The target is a pilus assembly protein from *Microbacterium paludicola*.

Target sequence: MFFLVVLTILQAAVYLHGYNLAQAAAAVAVEETRLYDGGTGDGYAAASSTAAKSGGMLNNISVNVSRSATQVSATVTGDVPLLVPGMNLTVTGTASGPVERWVD

Starting antibody Fv (heavy chain HC and light chain LC, each numbered sequentially): VH: QVQLVESGPALVKPTQTLTLTCSFSGFSLSTSGFAASWIRQPPGKALEWLALIFVHGVESYSSSLKTRLTISKDTSKSQVVLTMTNMDPVDTATYYCARRFNGGGGSDGAFKLWGRGTLVTVSS VL: QPVLTQPPSASGTPGQRVTISCSGSSSDFGKYDVSWYQQVPGTAPKLLIYGNDKRPSGVPDRFSGSKSATSASLAISGLQSEDEADYYCAAAPDGGSYYYVFGGGTKLTVL

Structure prediction before any mutation:
């Protein structure tokens, strides 16, 4: 009983850390892609680099970035370690923002 | 002024590993927005995209050849390197390196600057 | 994996306008960023059009591109004998894993 409670708390901490990493990567993708001269490839690369620096916390990372004339959105998914082997626990980070463009 | 030069030409035996180097001059591989790619063309056939590497070191590969390809860059030497394992006579082609031109305005980029190409022949 | 389909050949006479089409196998083709390349045999490809319809500096304005939800087109107006070459479309699909795909190429003959 006591070990299960401790493992659950540790698993929750691992999940939240992985979620925060996925959110950070999604935010980076939006910031790179929303720039006047930004493209979705630049956001994809920046988010992929950020997520990969997780020290092994995120595995099987997937990055999706899209840009319309007015909006940018990004989704980053990854698997976090389970304290019990044999299953993957997936976190999803999302971000969106307006395209940064004005005619002057 | 010279921008991109591929190593080679090369003669490779089947099953061997090909290593191609693209040397860049006139700018830094750390430049924001940098990306470089390898594209090949078998004699008399269409262009085939192989791989791309971004300034961050992020790599992308053709799905059909992903298990055989590795792309890397050495910023200090201004070089981008392609490695392709388990070569086969069907891999005989001219191999080009190219730099992605982002273009701005939300463009996902295109290949504006190309090397001369290098012939790689795979024969037994 | 998406496939870009081009006609294998096209032809025209000097001074005419010729259009080369490029269509994708994916229903998301409307989101793709299409570029066009000219290749004179024995030389490296030259970029003609990027971002569906934009010309880099140094490309004559008689080359133009357009894009719809289902296809992309390269138009060459005022056709000249030196335009005889192979033409390739390429796309970077929006979203997902970032990669490029080339079309099969179109051989343009100037009659």
């Amino acid at each position: 009983m006591f070990f299960l409670v401790v493992l659950t708390i540790l698993q929750a901490a691992v999940y939240l850390h992985g979620y925060n990493l996925a959110q950070a990567a999604a935010a980076v993708a939006v910031e790179e892609t929303r720039l006047y001269d930004g493209g979705t490839g630049d956001g994809y690369a920046a988010a992929s680099s950020t997520a990969a620096k997780s020290g092994g916390m995120l595995n099987n990372i997937s990055v999706n970035v899209s840009r319309s004339a007015t909006q940018v959105s990004a989704t980053v998914t990854g698997d976090v370690p389970l304290l019990v082997p044999g299953m993957n626990l997936t976190v999803t980070g999302t971000a969106s923002g307006p395209v940064e463009r004005w005619v002057d | 002024q010279v921008q991109l030069v591929e190593s080679g030409p090369a003669l490779v035996k089947p099953t061997q590993t090909l290593t191609l180097t693209c040397s860049f001059s006139g700018f830094s591989l750390s430049t924001s927005g940098f990306a470089a790619s390898w594209i090949r063309q078998p004699p008399g056939k269409a262009l085939e995209w192989l791989a791309l590497i971004f300034v961050h070191g992020v790599e992308s590969y053709s799905s059909s050849l992903k298990t055989r390809l590795t792309i890397s860059k050495d910023t200090s030497k201004s070089q981008v390197v392609l490695t392709m394992t388990n070569m086969d006579p069907v891999d005989t082609a001219t191999y080009y390196c190219a730099r992605r031109f982002n273009g701005g305005g939300g463009s996902d980029g295109a290949f504006k600057l190309w090397g001369r190409g290098t012939l790689v022949t795979v024969s037994s | 994996q998406p496939v870009l389909t081009q006609p294998p050949s096209a032809s025209g006479t000097p001074g005419q306008r010729v259009t080369i089409s490029c269509s994708g196998s994916s229903s998301d083709f409307g989101k793709y960023d299409v570029s066009w390349y000219q290749q004179v045999p024995g030389t490296a490809p030259k970029l003609l059009i990027y971002g569906n319809d934009k010309r880099p500096s140094g490309v004559p304005d008689r080359f133009s591109g357009s894009k719809s939800a289902t296809s992309a087109s390269l138009a060459i107006s005022g056709l000249q004998s030196e335009d005889e070459a192979d033409y390739y479309c390429a796309a970077a699909p929006d979203g997902g894993s970032y990669y490029y795909v080339f079309g099969g190429g179109t051989k343009l003959t100037v009659l």

All structures and outcomes here are model predictions, and none has been tested experimentally.

## LC D94Y/G96D

In CDR-L3, D94 rested against target strand residue S66, while G96 grazed target Y44, V63 and N64. The mutant ranked about level with the starting design, which remained the template. Y94 packed against target T40 and S66, and D96 hydrogen-bonded to target S62, for no net gain.

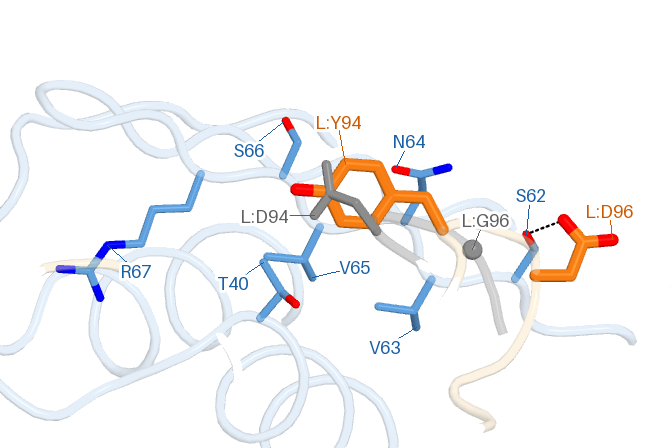
LC D94Y/G96D near target T40 and S62 to R67, with old side chains gray, new ones orange and target residues blue. Only one of the repeated predictions is pictured each time, with dashes for its possible hydrogen bonds; the text counts only contacts that most of the models share.

## HC G106T

G106 in CDR-H3 brushed target Y36, G38, G39 and R67. With threonine there, predicted affinity fell. The mutant had no reliable pose, but a branched side chain may restrict a backbone that needs glycine's freedom.

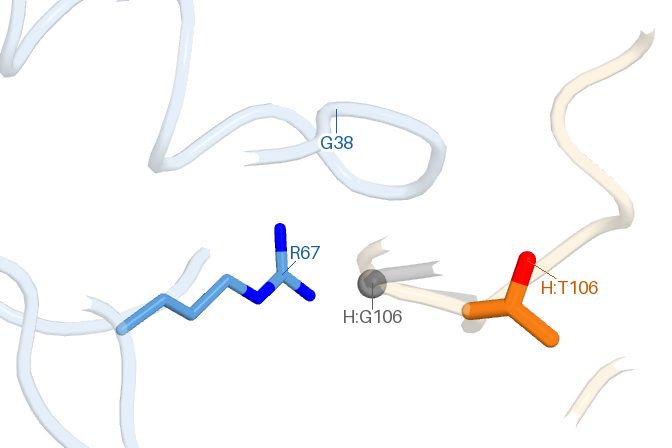
HC G106T beside target G38 and R67.

## HC G104L

G104, in the same glycine run, made only glancing contact with target D37. Leucine was disfavored by the calculation. Its placement was uncertain, and this stretch may tolerate added bulk poorly.

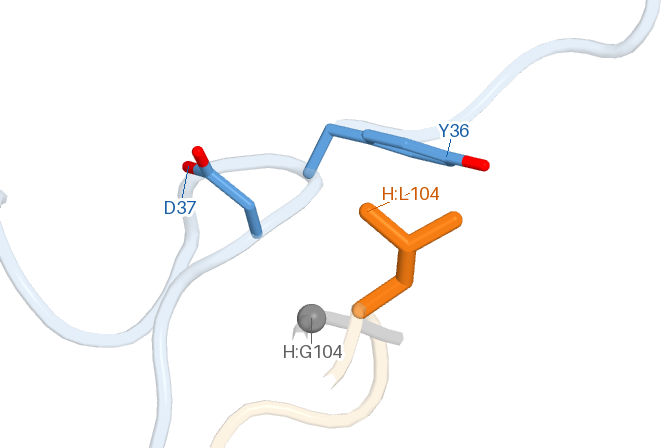
HC G104L laid onto the template's pose, near target Y36 and D37.

## HC H56Y and LC G96R

HC H56 in CDR-H2 lay against target helix residues A45, A46 and S49, and LC G96 skimmed target Y44, V63 and N64. The pair underperformed in silico and gave no dependable pose. Both replacements add bulk, and either could have caused crowding.

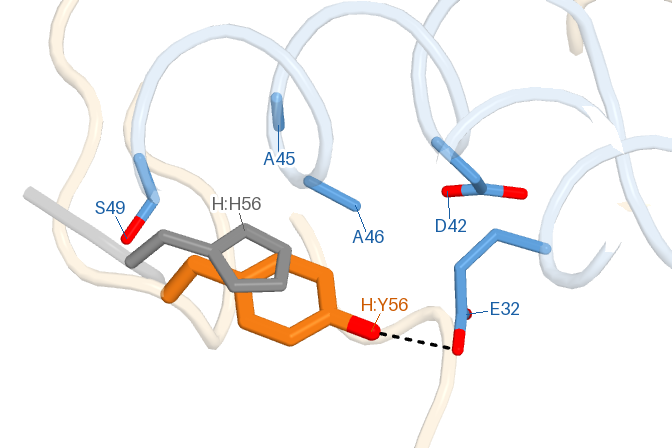
HC H56Y with target E32, D42, A45, A46 and S49.

## HC G106P and LC G96A

These replacements removed the glycines lightly touching the target's Y36 to G39 loop (HC G106) and its V63 and N64 strand (LC G96). The mutant was a poorer predicted binder, with no settled pose. Proline stiffens the backbone and removes its amide hydrogen, but its effect could not be separated from the alanine's.

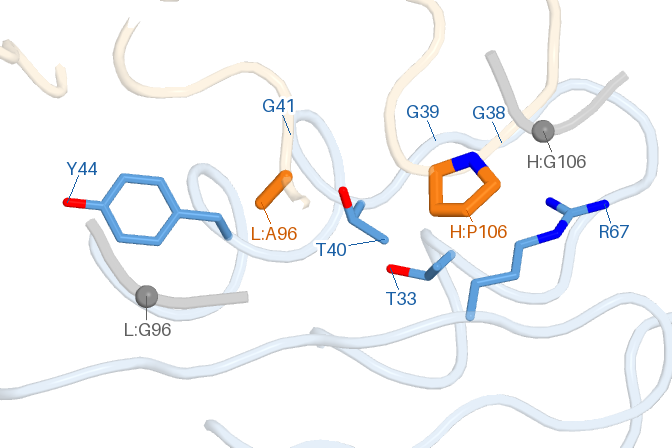
HC G106P and LC G96A laid onto the template's pose, near target T33, G38 to G41, Y44 and R67.

## HC V58T

V58 in CDR-H2 packed against target A45, S48 and S49. The mutant ranked worse and could not be placed with confidence. Threonine keeps valine's shape but trades a methyl for a hydroxyl, so this helix face probably prefers a nonpolar partner here.

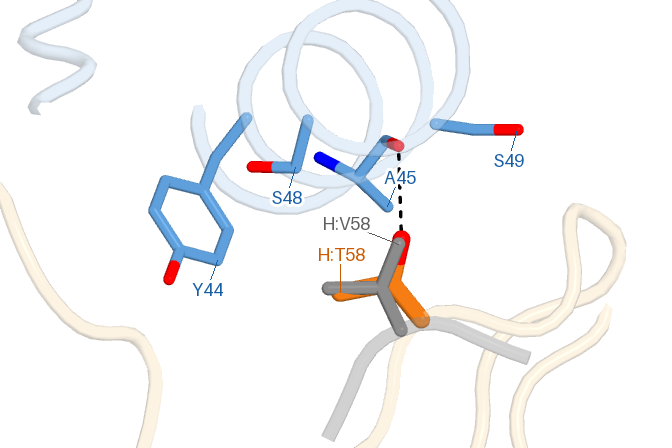
HC V58T beside target Y44, A45, S48 and S49.

## LC G96T/Y98N

G96 barely reached the target, whereas Y98 lay against target G41 and Y44. Predicted affinity dropped, and no clear pose emerged. Losing the aromatic ring is a plausible cause, though the threonine may have contributed.

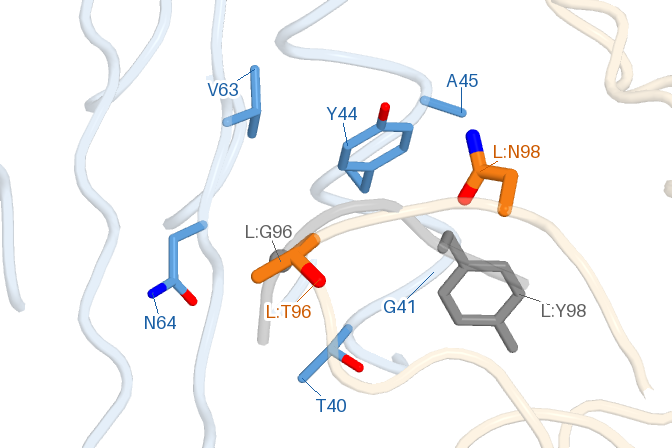
LC G96T/Y98N with target T40, G41, Y44, A45, V63 and N64.

## HC R100M

R100 in CDR-H3 formed a salt bridge with target D42. The calculation disfavored methionine, leaving the starting design as the template. The pose was uncertain, but this flexible, neutral side chain apparently offered nothing to offset the lost charge pair.

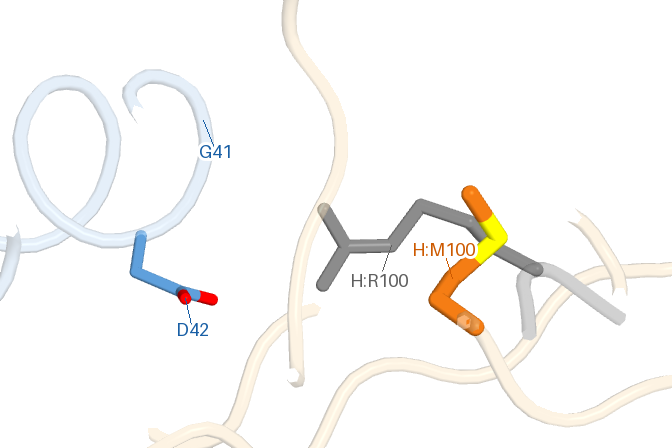
HC R100M near target G41 and D42.

## HC S32R and LC D94F

HC S32 in CDR-H1 had no steady target contact, and LC D94 rested on target S66. This mutant ranked better and became the template.

HC R32 formed salt bridges with target E32 and D37, while LC F94 only brushed target T40 and V65. Elsewhere, HC F54 gained packing against target Y44, and the LC G96 backbone hydrogen-bonded to target N64. Pairing arginine with an acidic patch is an attractive explanation, but neither replacement was tried alone.

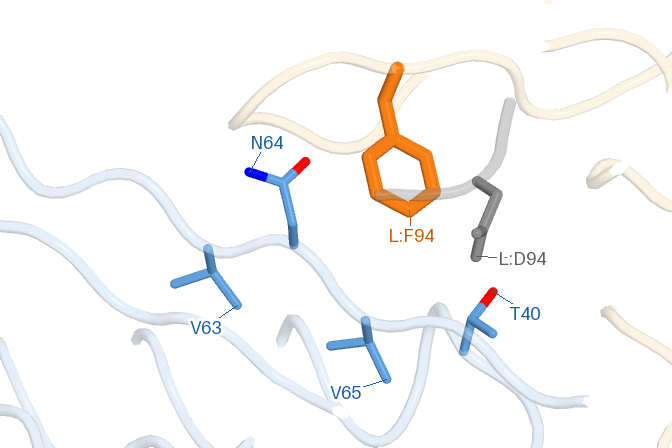
LC D94F near target T40, V63, N64 and V65, with the old binder laid onto the new pose.

## HC F54E/G105F

F54 in CDR-H2 covered target G41, Y44 and A45, and G105 in CDR-H3 shared a backbone hydrogen bond with target Y36. Predicted affinity fell sharply, and no trustworthy pose remained. Glutamate puts charge on a largely nonpolar patch, while phenylalanine could distort the glycine run; either might explain the loss.

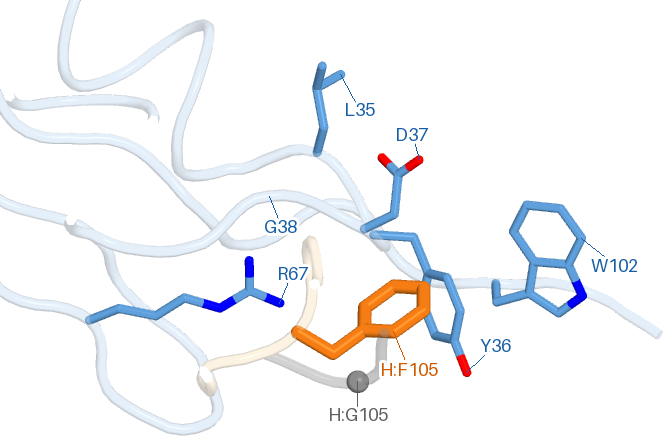
HC G105F laid onto the template's pose, near target L35 to G38, R67 and W102.

## HC R100F

R100 still held its salt bridge with target D42. The phenylalanine mutant outperformed the template in silico and took its place.

F100 itself had no steady target contact. However, the HC G106 backbone gained a hydrogen bond to target R67, HC S107 paired backbone to backbone with target T40, and LC F94 packed against target N64. HC D108 lost its bond to the T40 backbone. The rigid ring may shape CDR-H3 in a way methionine could not, although methionine was tried on an earlier template.

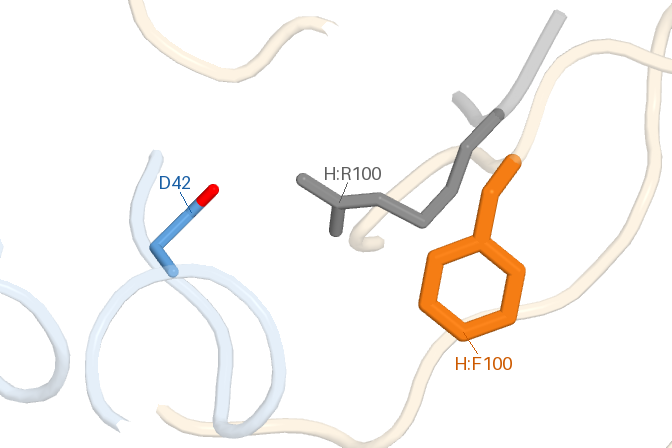
HC R100F with target D42.

## HC G106T on the updated template

The G106 backbone now hydrogen-bonded to target G38 and R67. Threonine again gave a poorer predicted binder. T106 merely grazed target G38, G39 and R67, and packing shifted at HC H56 and LC F94. Together with the earlier threonine and proline mutants, this suggests that glycine lets the backbone approach closely enough to bond.

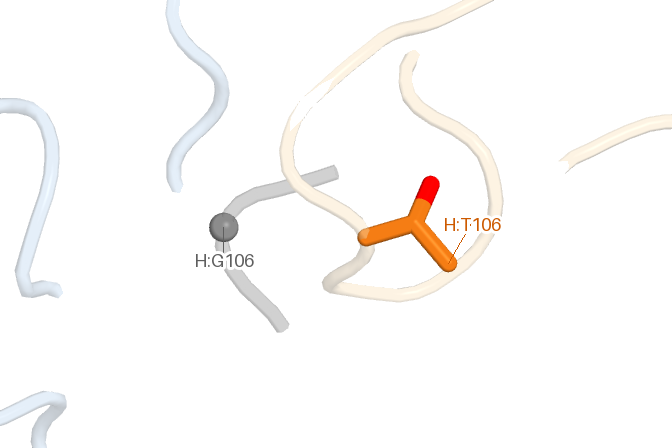
HC G106T with the old binder laid onto the new pose and no target residue close enough to draw.

## LC F94I

In the current template, F94 packed against target T40, N64 and V65. Isoleucine left the ranking essentially unchanged, so phenylalanine stayed. I94 kept only the N64 contact, the LC G95 backbone gained a hydrogen bond to target N64, and HC H56 lost its helix packing. Position 94 seems not to require a ring.

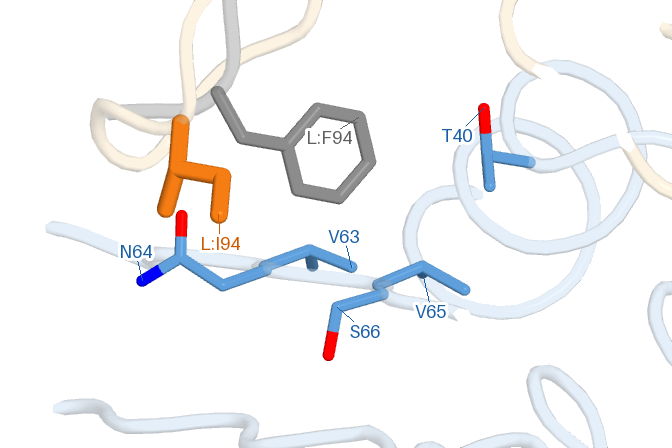
LC F94I beside target T40 and V63 to S66.

## HC S107N

S107 in CDR-H3 made a backbone-to-backbone hydrogen bond with target T40. The asparagine mutant ranked worse. N107 hydrogen-bonded to T40 and packed against it, but HC G105 and G106 lost their backbone bonds to target Y36, G38 and R67. The larger side chain probably gained local contact by displacing its neighbors.

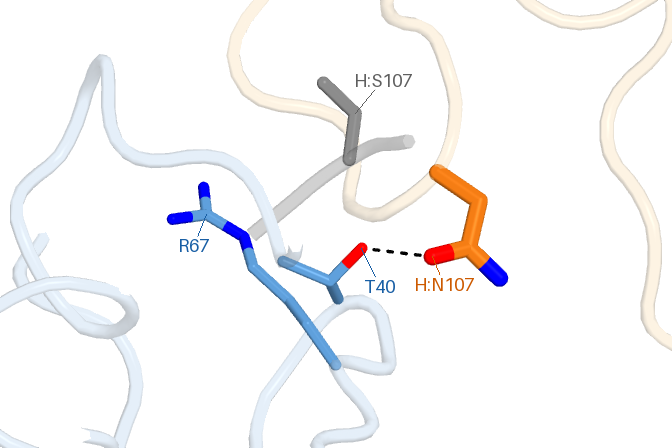
HC S107N with target T40 and R67.

## LC Y98D

Y98 hydrogen-bonded to target T40 and packed against T40, G41 and Y44. Aspartate was strongly disfavored by the calculation, with no credible pose. Like the earlier asparagine, it likely cannot cover the surface the ring did, and it also brings negative charge toward an acidic region.

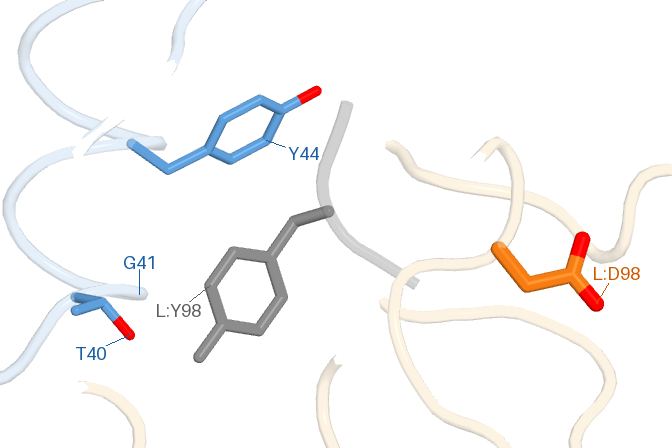
LC Y98D laid onto the template's pose, near target T40, G41 and Y44.

## HC H56N

H56 lay against target A45, A46 and S49. With asparagine, predicted affinity rose, and the mutant became the template. N56 still packed against A45 and also hydrogen-bonded to its backbone. LC G95 gained a backbone bond to target N64, while LC F94 shifted from target T40 and V65 toward S66. A compact polar group may suit this helix better than histidine or the tyrosine tried earlier in a pair.

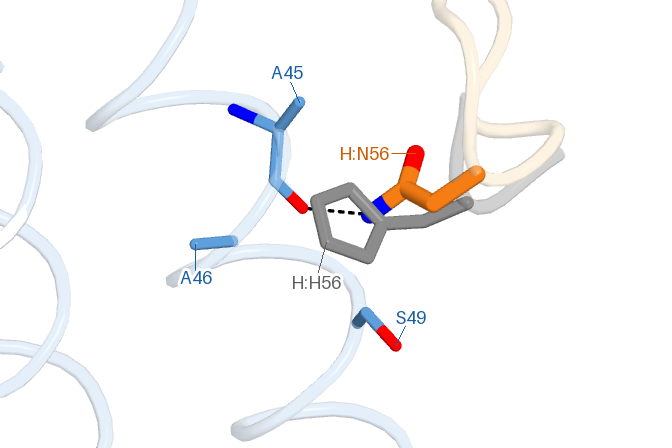
HC H56N beside target A45, A46 and S49.

## What this target wants

The best design carried HC S32R/H56N/R100F and LC D94F. It ranked far better than the start and had a confidently predicted interface.

Final sequence: VH: QVQLVESGPALVKPTQTLTLTCSFSGFSLSTRGFAASWIRQPPGKALEWLALIFVNGVESYSSSLKTRLTISKDTSKSQVVLTMTNMDPVDTATYYCARFFNGGGGSDGAFKLWGRGTLVTVSS VL: QPVLTQPPSASGTPGQRVTISCSGSSSDFGKYDVSWYQQVPGTAPKLLIYGNDKRPSGVPDRFSGSKSATSASLAISGLQSEDEADYYCAAAPFGGSYYYVFGGGTKLTVL

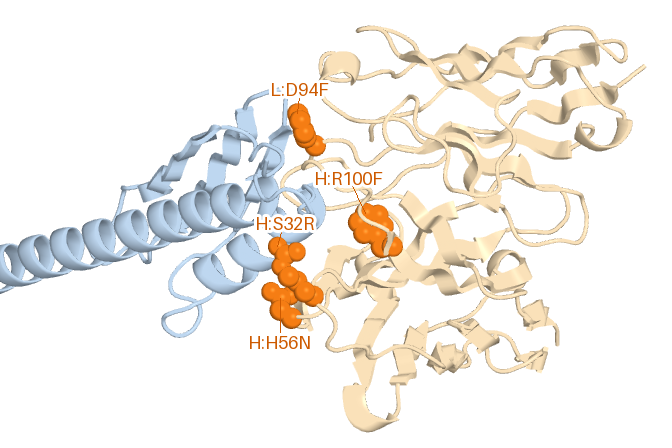
The final complex, with the target pale blue, the binder pale orange and side chains that differ from the start as orange spheres.

Around target G41, Y44 and A45, the predictions favor aromatic rings at LC 98 and HC 54, nonpolar valine at HC 58, and a compact hydrogen-bonding side chain at HC 56. Target E32 and D37 pair with arginine at HC 32, a replacement that arrived together with LC F94.

Along target Y36 to T40, the favored CDR-H3 keeps glycines at HC 104 to 106 and serine at HC 107, so that its backbone can do much of the bonding. HC N102 and D108 add hydrogen bonds to target D42 and T40, and phenylalanine at HC 100 appears to help indirectly. Against the target strand, LC G95 and G96 also bond through their backbones, while LC 94 is more permissive.

The predictions argue against enlarging HC 104 to 107, making HC 58 polar, or trading the interface rings for acidic side chains, most clearly at LC 98.